# Editing a nanobody against a plant protein phosphatase

The target was a protein-serine/threonine phosphatase from flowering plants, possibly a single domain of it: MCVEGLDDAAGTLAFGDHENDRRDGAAMERVCENNFVPFIRSGEWSDIGGRDYMEDAHVCISDLAKNFGSNSVDDEVISFYGVFDGHNGKDAAHYVRDNLPRVIVEDADFPLELEKVVKRSFVQTDSKFAEKFSHHKGLCSGTTALTAMIFGRSLLVANAGDCRAVLSRRGTAIEMSKDHRPCCMNERKRVESLGGYVDDGYLNGQLAVTRALGDWHLEVMKGTGRAGGGGAGGGPLSAEPELKMVTLSKDDEFLIIGSDGVWDSFSSQNAV

The starting design was a 112-residue nanobody: EVQLVESGGGLVQAGGSLRLSCVASGINYNGFLMAWYRQPPGNERDWVATIIGKGTLYADSVKGRFTVSRDNAKNTLYLQMNSLEPEDTATYYCWDFMNQIWGQGTLVTVSS

Predicted complex (target, then binder):
């Protein structure tokens, strides 16, 4: 049975040439829908990747500060888009979808120092999830998170997990994120330096990703276990995102954001 | 390896229509994300339309006039161009994201 909450775990943002379009009298009622075409997971291609009670979630906020009533300055609009690929239940993905944007806006340094704000907001949202679900079975759920923020001519992508964002610039694909998988050398080195290991492509034999929010039942991997090191927030499974920022120009055509289901389908078809 | 071959270009009167085709060949071809670009004479290549899965995106200059579609059984990407204007004159290229390849292009000339 299809779940009524089944969201498209992929999205595309188109960047228009403002000088060539003078028909903005029908000015976009919603910026997100004008330049963002949701990738619909219908009953055909995406049904295999999208379950009825699917753990994927997404969000599109055209004016981040206004959406939460925190507009302290009146001139710069920050758009926020996110894809959250959940696992072991829907609670983490839904919580992060609903709360990460608010944590960002309510940060004392927002909208200044945005890269620092976003980085710590991922970690803070992860901690708040643990508090909220401390006595709930949903604590065992986890999610990847990939977010894109557009402000002025800047695009900031923040990624924890194996979702991926790719920017098309003059027909050239520019990766705006790197997948956080155990097979990636930099992630493997980080994991191993913190006492974790990679077994058959899995972090500690259990997870296909090396970064995620949630999964608090995995105490050793989150670094909250009884090991002598007991490092706060420093375990092999990290909620800390990797960020990339670029300056947009009229050469930038579109950005594609997708969960691993989308990108793994490409990889499977192109193998051999 | 994957190859893309465009066809369907030609001379057409303003207000007319054309349908371009891009046939993909190759073992295990997957055209999940494909796009049309065009290069007007003496100008840089411009993005026209993208198809990703069942979703479509269009440049503002062609929205409402052009339709991108795909026939997976034939590994063919189409661009239906209606209400053509002289400004649509260009060489039209097919682009495949996963394979990072271009077709050779097909010329469309729209006469006033």
């Amino acid at each position: 049975m299809c779940v009524e909450g089944l969201d498209d775990a992929a999205g595309t943002l188109a960047f228009g040439d403002h000088e060539n379009d003078r028909r903005d009298g029908a000015a976009m009622e919603r910026v997100c829908e004008n330049n963002f075409v949701p990738f619909i997971r219908s009953g055909e291609w995406s049904d295999i990747g999208g379950r009825d009670y699917m753990e994927d979630a997404h969000v599109c906020i055209s004016d981040l500060a206004k959406n939460f009533g925190s507009n302290s300055v009146d001139d710069e609009v920050i758009s926020f888009y996110g894809v959250f690929d959940g696992h072991n239940g829907k609670d983490a993905a839904h919580y992060v979808r609903d709360n990460l944007p608010r944590v960002i806006v309510e940060d004392a340094d927002f909208p200044l120092e945005l890269e620092k704000v976003v980085k710590r907001s991922f970690v803070q949202t992860d901690s708040k999830f643990a508090e909220k679900f401390s006595h709930h079975k949903g604590l065992c759920s986890g999610t990847t998170a990939l977010t894109a923020m557009i402000f002025g001519r800047s695009l900031l992508v923040a990624n924890a997990g194996d979702c991926r964002a790719v920017l098309s610039r003059r027909g050239t694909a520019i990766e705006m994120s790197k997948d956080h998988r155990p097979c990636c050398m930099n992630e493997r080195k980080r994991v191993e330096s913190l006492g974790g290991y990679v077994d058959d492509g899995y972090l500690n034999g259990q997870l296909a990703v090396t970064r995620a929010l949630g999964d608090w039942h995995l105490e050793v991997m989150k670094g909250t276990g009884r090991a002598g090191g007991g490092g706060a927030g420093g375990g092999p499974l990290s909620a800390e995102p990797e960020l990339k920022m670029v300056t947009l120009s009229k050469d930038d055509e579109f950005l594609i954001i997708g969960s691993d289901g989308v990108w793994d389908s490409f990889s499977s078809q192109n193998a051999v | 390896e994957v190859q893309l071959v465009e066809s369907g270009g030609g001379l057409v009167q303003a207000g007319g229509s054309l349908r371009l085709s891009c046939v993909a060949s190759g073992i295990n071809y997957n055209g999940f994300l494909m796009a049309w670009y065009r290069q007007p004479p003496g100008n840089e290549r411009d993005w026209v339309a993208t198809i990703i899965g069942k979703g479509t995106l269009y440049a503002d200059s062609v929205k409402g006039r052009f339709t991108v579609s795909r026939d997976n059984a034939k590994n063919t990407l189409y661009l239906q161009m209606n209400s053509l204007e002289p400004e649509d004159t260009a060489t039209y290229y097919c682009w495949d994201f996963m394979n990072q390849i271009w077709g050779q292009g097909t010329l469309v000339t729209v006469s006033s």

Every structure and binding effect here was computed, and none was measured. Numbering runs sequentially along each chain, not by an antibody scheme.

The nanobody sat against several target strands and a neighboring helix. Its CDR1 and CDR3 loops met a hydrophobic patch around the target's Ile256, Val262, Trp263 and Phe266, while CDR2 reached Thr12, Ala14 and Phe39. From the framework, Tyr37 hydrogen-bonded to the target's Ser168 and Glu253, and Trp47 lay against its Phe254.

Each step edited the incumbent, the best design so far. Edited residues are always the nanobody's, and the partners they touch are the target's.

Step 1. Phenylalanine 32 went to asparagine, leucine 33 to isoleucine and threonine 50 to tryptophan. Phe32 had touched Phe39, Val262 and Phe266; Leu33, Ile256 and Phe266; and Thr50, Phe254. Computed binding fell sharply, and no reliable pose emerged. Tryptophan may have been too bulky, but the edits could not be separated.

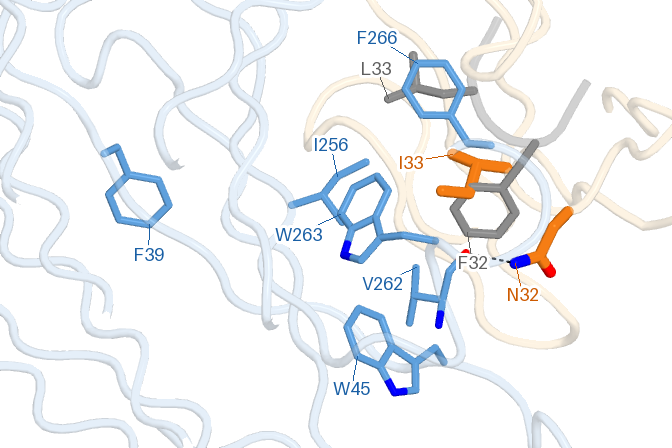
Phenylalanine 32 to asparagine and leucine 33 to isoleucine near Phe39, Ile256 and Phe266, with old side chains gray, new ones orange and target residues blue. The close-ups each come from a single predicted structure, whose polar contacts are dashed; some don't hold up in repeat predictions, and the text doesn't count them.

Step 2. Three edits came together: lysine 54 to arginine, leucine 57 to alanine and phenylalanine 97 to lysine. Lys54 had formed a salt bridge with the target's Glu44, Leu57 had covered Thr12, Ala14 and Val37, and Phe97 had met Val166, Ala173 and Trp263. Computed binding dropped steeply, leaving the placement uncertain. Shrinking one hydrophobic contact and charging another probably removed useful packing.

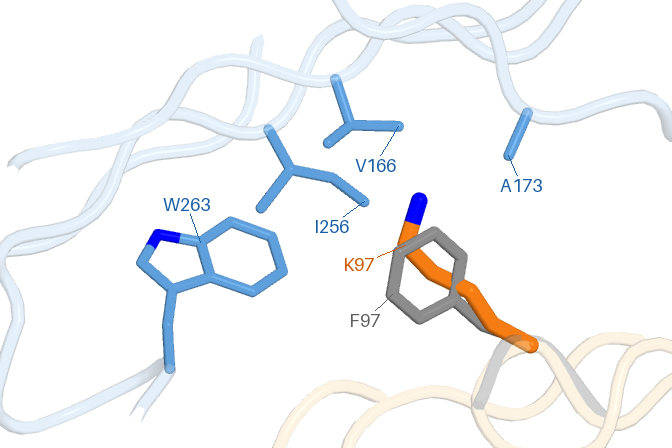
Phenylalanine 97 to lysine, laid onto the earlier pose, near Val166, Ala173 and Trp263.

Step 3. Isoleucine 52, which rested on Phe39, went to valine. Computed binding hardly moved. In a shifted pose, valine only grazed Leu6, Thr12 and Ile256. The nanobody's Asp60 gained a salt bridge with Arg41 while Phe32 left Phe39, so gains and losses may have balanced.

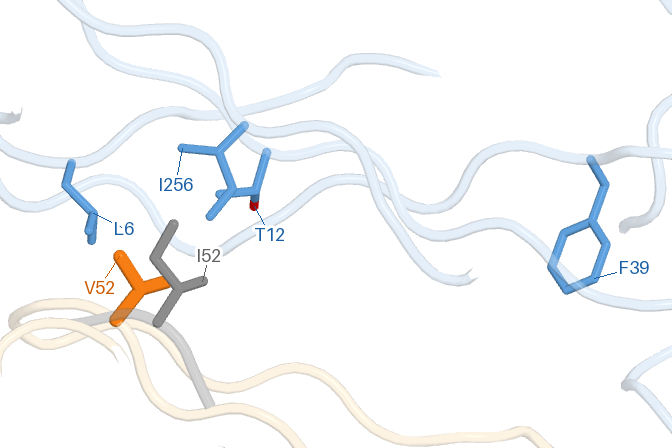
Isoleucine 52 to valine among Leu6, Thr12, Phe39 and Ile256.

Step 4. Asparagine 28 became phenylalanine, phenylalanine 32 isoleucine and glutamine 100 lysine. Phe32 had lain on the hydrophobic patch, whereas Asn28 had just brushed the target near Asn270, and Gln100 at Ala173. Computed binding stayed about level. The nanobody docked differently, with Phe28 on Phe39 and Arg41 and Ile32 on Thr12 and Phe254, apparently trading one fit for a comparable one.

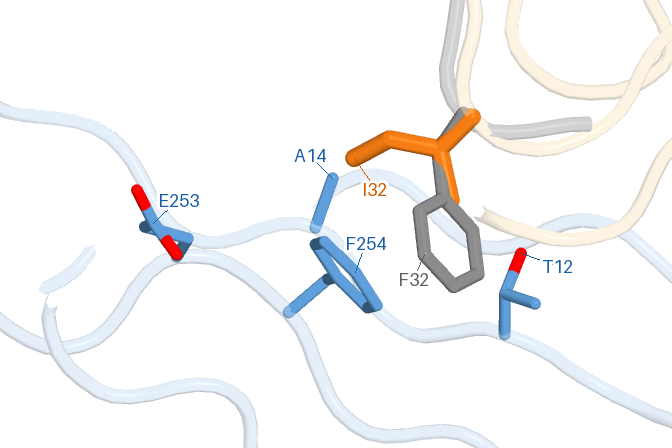
Phenylalanine 32 to isoleucine near Thr12 and Phe254, with the old binder laid onto the new pose.

Step 5. Asparagine 28, in light contact around Asn270, changed to lysine. There was no real change in computed binding. Lysine found no steady partner, and the shifted pose lost Tyr37's hydrogen bond to Ser168. Position 28 seemed to contribute little.

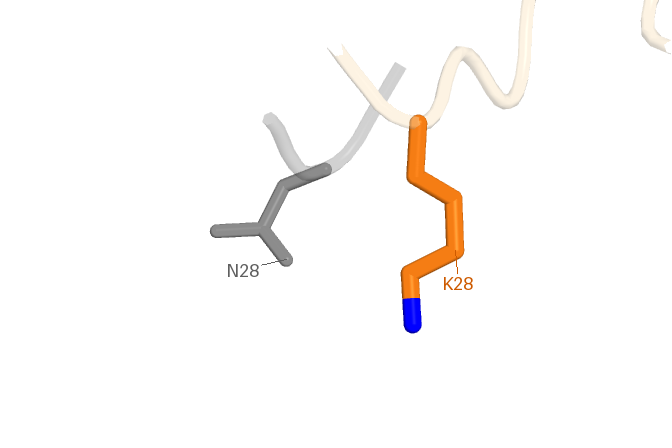
Asparagine 28 to lysine, with the old binder laid onto the new pose and no target residue close enough to draw.

Step 6. Leucine 57, lying across Thr12, Ala14 and Val37, went to glutamine. Down went computed binding, by a wide margin, and no dependable pose remained. Glutamine is roughly leucine's size, so the likely problem was a polar amide on a largely nonpolar surface.

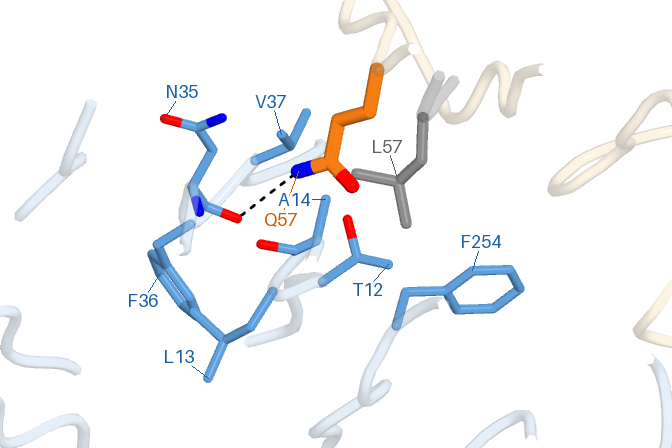
Leucine 57 to glutamine beside Thr12, Ala14 and Val37.

Step 7. This step changed isoleucine 52 to valine, leucine 57 to isoleucine and phenylalanine 97 to leucine. The old residues had touched Phe39, the Thr12 strand, and Val166, Ala173 and Trp263, respectively. Computed binding went up, and the new incumbent carried all three edits. The pose shifted, putting Val52 against Trp45 and Ile256, Ile57 against Thr12 and Ala14, and Leu97 against Ala173 and Phe254. Valine alone had been neutral, so the gain probably involved the other edits or their joint fit.

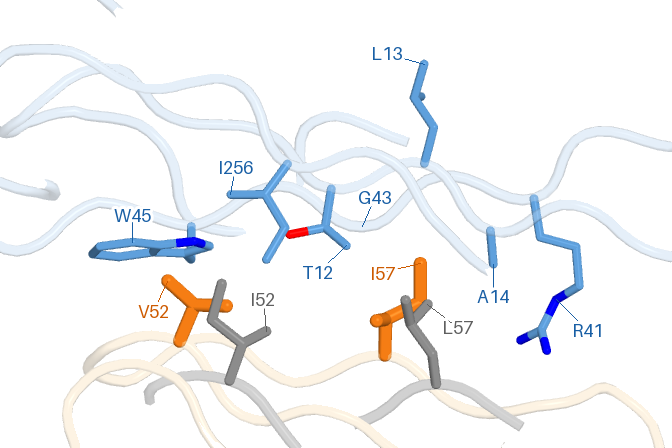
Leucine 57 to isoleucine and isoleucine 52 to valine near Thr12, Ala14, Trp45 and Ile256.

Step 8. Glycine 55 went to alanine, isoleucine 57 to histidine and glutamine 100 to methionine. Ile57 had sat on Thr12 and Ala14, while Gly55 skimmed Trp45 and Gln100 the stretch from Gly171 to Ala173. A large fall in computed binding followed, with no trustworthy pose. Another polar residue at 57 was a plausible cause, though it was not isolated.

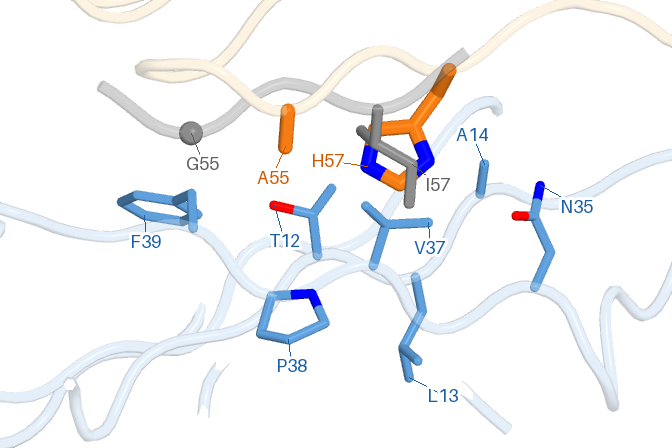
Isoleucine 57 to histidine and glycine 55 to alanine near Thr12, Ala14 and Val37.

Step 9. Threonine 50, against Phe254, became isoleucine. Computed binding went down. Isoleucine still touched Phe254, but Trp47 lost that contact and Ile57 lost Ala14. The larger side chain may have propped its neighbors away from the target.

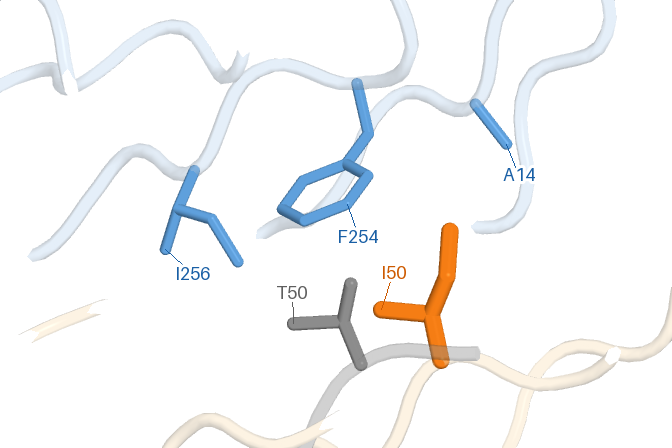
Threonine 50 to isoleucine near Ala14, Phe254 and Ile256.

Step 10. The edits were asparagine 30 to glutamine, lysine 54 to arginine and aspartate 96 to tyrosine. Asn30 had met Gln269, with a backbone hydrogen bond; Lys54 had only grazed Trp45, and Asp96 Gln269. Computed binding sank a long way. As the pose moved, Tyr96 reached Phe266, but Gln30 merely brushed Ile48, Arg54 had no stable partner and Leu97 left Ala173. The new aromatic contact apparently could not offset those losses.

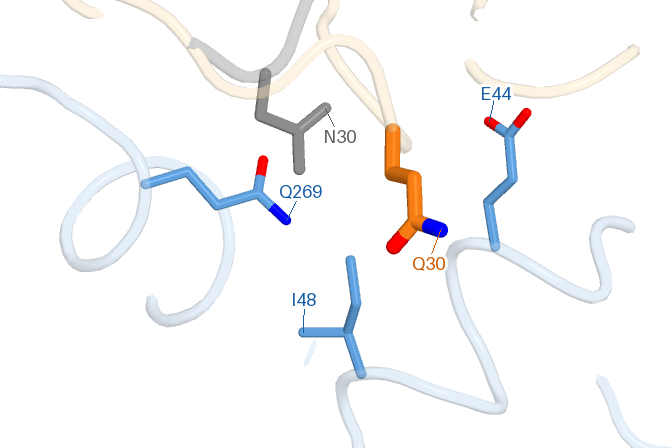
Asparagine 30 to glutamine near Ile48 and Gln269, with the old binder laid onto the new pose.

Step 11. Valine 52 went to isoleucine, glycine 53 to proline and tyrosine 58 to tryptophan. Val52 had pressed on Trp45 and Ile256, while Gly53 lightly touched Trp45, and Tyr58 Arg41. The result was lower computed binding. Ile52 and Pro53 met Phe39 and Trp58 made no lasting contact, while Phe32 lost Val262 and Leu97 lost Ala173. A reshaped CDR2 may have drawn the other loops out of place.

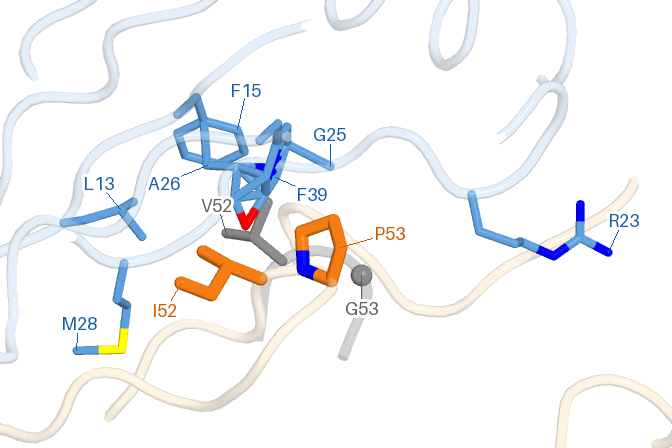
Valine 52 to isoleucine and glycine 53 to proline near Leu13, Phe15 and Phe39, with the old binder laid onto the new pose.

Step 12. Asparagine 28, lysine 54 and glycine 55 each went to serine. The first had grazed Gln269, and the others Trp45. Computed binding held roughly steady. Ser55 hydrogen-bonded to the backbone of the target's Glu44, the other serines found no steady partner, and Leu33 slipped off Phe266. These positions looked peripheral.

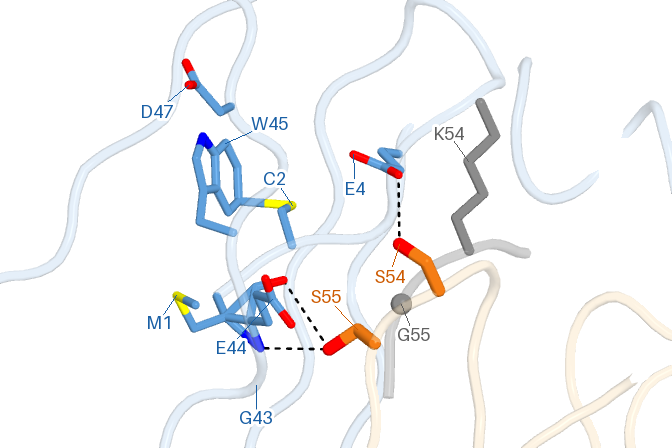
Glycine 55 to serine and lysine 54 to serine near the target's Glu44 and Trp45.

Step 13. Asparagine 28, at the fringe by Gln269, went to serine on its own. Computed binding was essentially unchanged. Serine brushed Gln269, Asn270 and Val272, and Asn30 replaced Leu33 against Phe266, seemingly an even exchange.

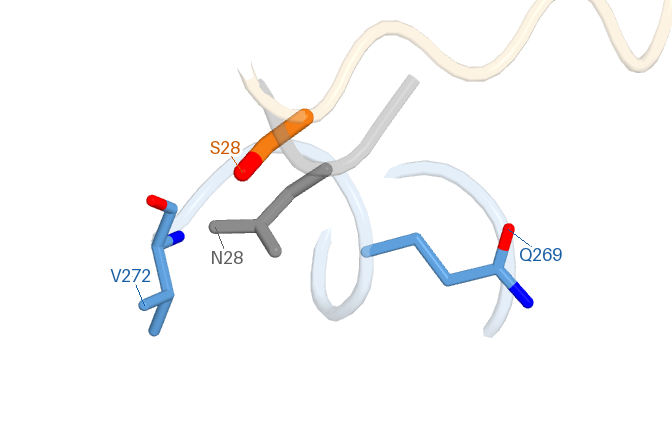
Asparagine 28 to serine beside Gln269 and Val272.

Step 14. Leucine 33 became tryptophan, tryptophan 95 serine and asparagine 99 threonine. Leu33 had nestled against Ile256, Trp263 and Phe266, Trp95 had covered Gly171 and Phe254, and Asn99 had skimmed Gln269 and Asn270. Computed binding plunged, and the pose could not be settled. Crowding at 33, a gap at 95, or both could explain it.

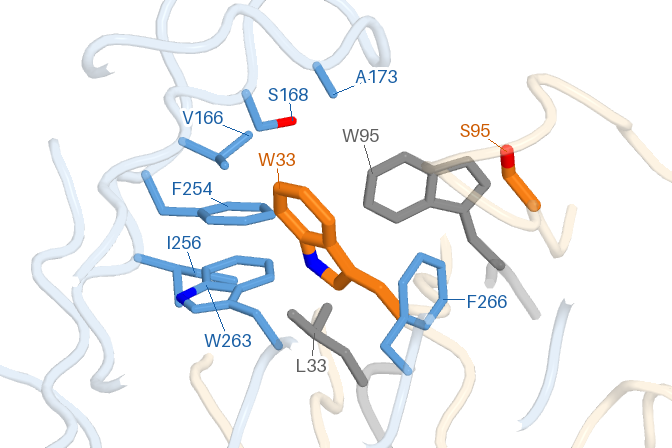
Leucine 33 to tryptophan and tryptophan 95 to serine near Phe254, Ile256, Trp263 and Phe266.

Step 15. Leucine 97, on Ala173 and Phe254, returned to phenylalanine. This left computed binding about where it was. The ring met Val166 and Ala173, while Asn30 lost its packing with Gln269 and Leu33 with Phe266. Either hydrophobic residue seemed to suit the site.

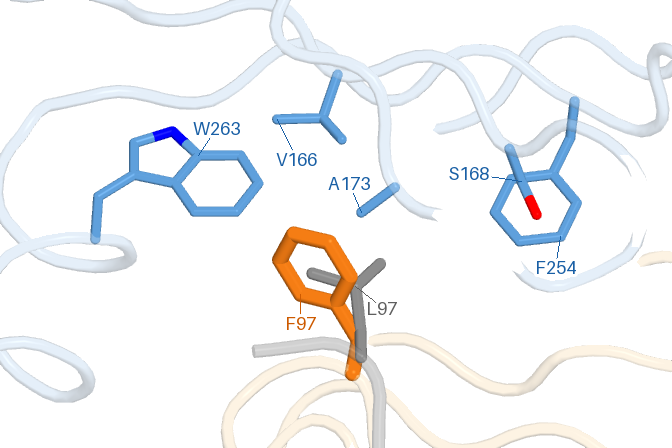
Leucine 97 to phenylalanine near Val166, Ala173 and Phe254.

Step 16. Leucine 33, touching Ile256, Trp263 and Phe266, went to isoleucine. Computed binding rose, and the edit joined the incumbent. Ile33 kept Ile256 and Trp263, and a shift in pose brought Asn30 onto Phe266. Branching nearer the backbone may have fitted this patch better. The same edit had been part of step 1, but with different companions and on a different design.

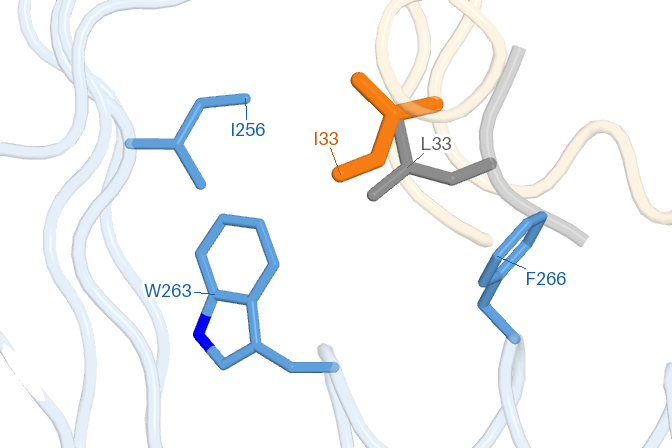
Leucine 33 to isoleucine against Ile256, Trp263 and Phe266.

Step 17. Phenylalanine 32 went to serine, isoleucine 57 to leucine and aspartate 96 to asparagine. Phe32 had rested on Val262 and Ile57 on Thr12 and Ala14, while Asp96 had no steady partner. Computed binding climbed, and all three edits were kept. In the shifted pose, Ser32 hydrogen-bonded to Val262's backbone, Leu57 spread across Thr12, Leu13, Ala14, Asn35 and Phe254, and Val52 gained Thr12. Asn96 stayed free, Leu97 lost Phe254 and Met98 lost Phe266. The hydrogen bond and broader CDR2 packing probably helped, though no edit could be credited alone.

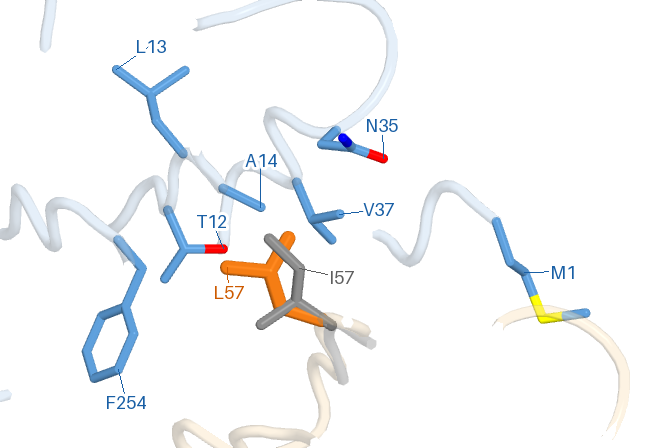
Isoleucine 57 to leucine among Thr12, Leu13, Ala14, Asn35 and Phe254.

The design from step 17 was the best overall, with a confidently modelled interface and computed binding far above the start. It differed from the start at Ser32, Ile33, Val52, Asn96 and Leu97.

Its sequence was: EVQLVESGGGLVQAGGSLRLSCVASGINYNGSIMAWYRQPPGNERDWVATIVGKGTLYADSVKGRFTVSRDNAKNTLYLQMNSLEPEDTATYYCWNLMNQIWGQGTLVTVSS

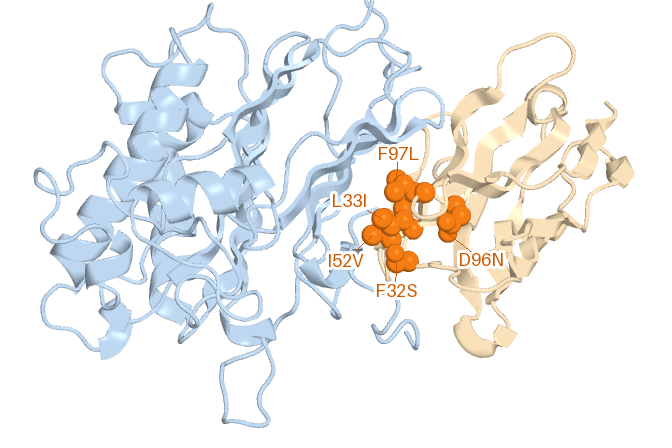
The final complex, with the target pale blue, the nanobody pale orange and side chains that differ from the start as orange spheres.

For this target, the predictions favor modestly sized hydrophobic side chains at the center of the interface. That means leucine or isoleucine at nanobody position 57 over the target's Thr12 and Ala14, isoleucine at 33 against Ile256 and Trp263, and leucine or phenylalanine at 97 by Ala173. Threonine suited position 50 beside Phe254, and the best design had valine at 52 and a hydrogen-bonding serine at 32. Around these, Tyr37, Trp47, Trp95 and Trp102 held the target's Gly171, Glu253 and Phe254, although none was edited alone. Position 28 tolerated varied side chains.

The predictions argue most directly against a polar residue at 57 and extra bulk at 50. On the weaker evidence of combined edits, they also disfavor a charge at 97, tryptophan at 33, proline at 53 and a small residue at 95.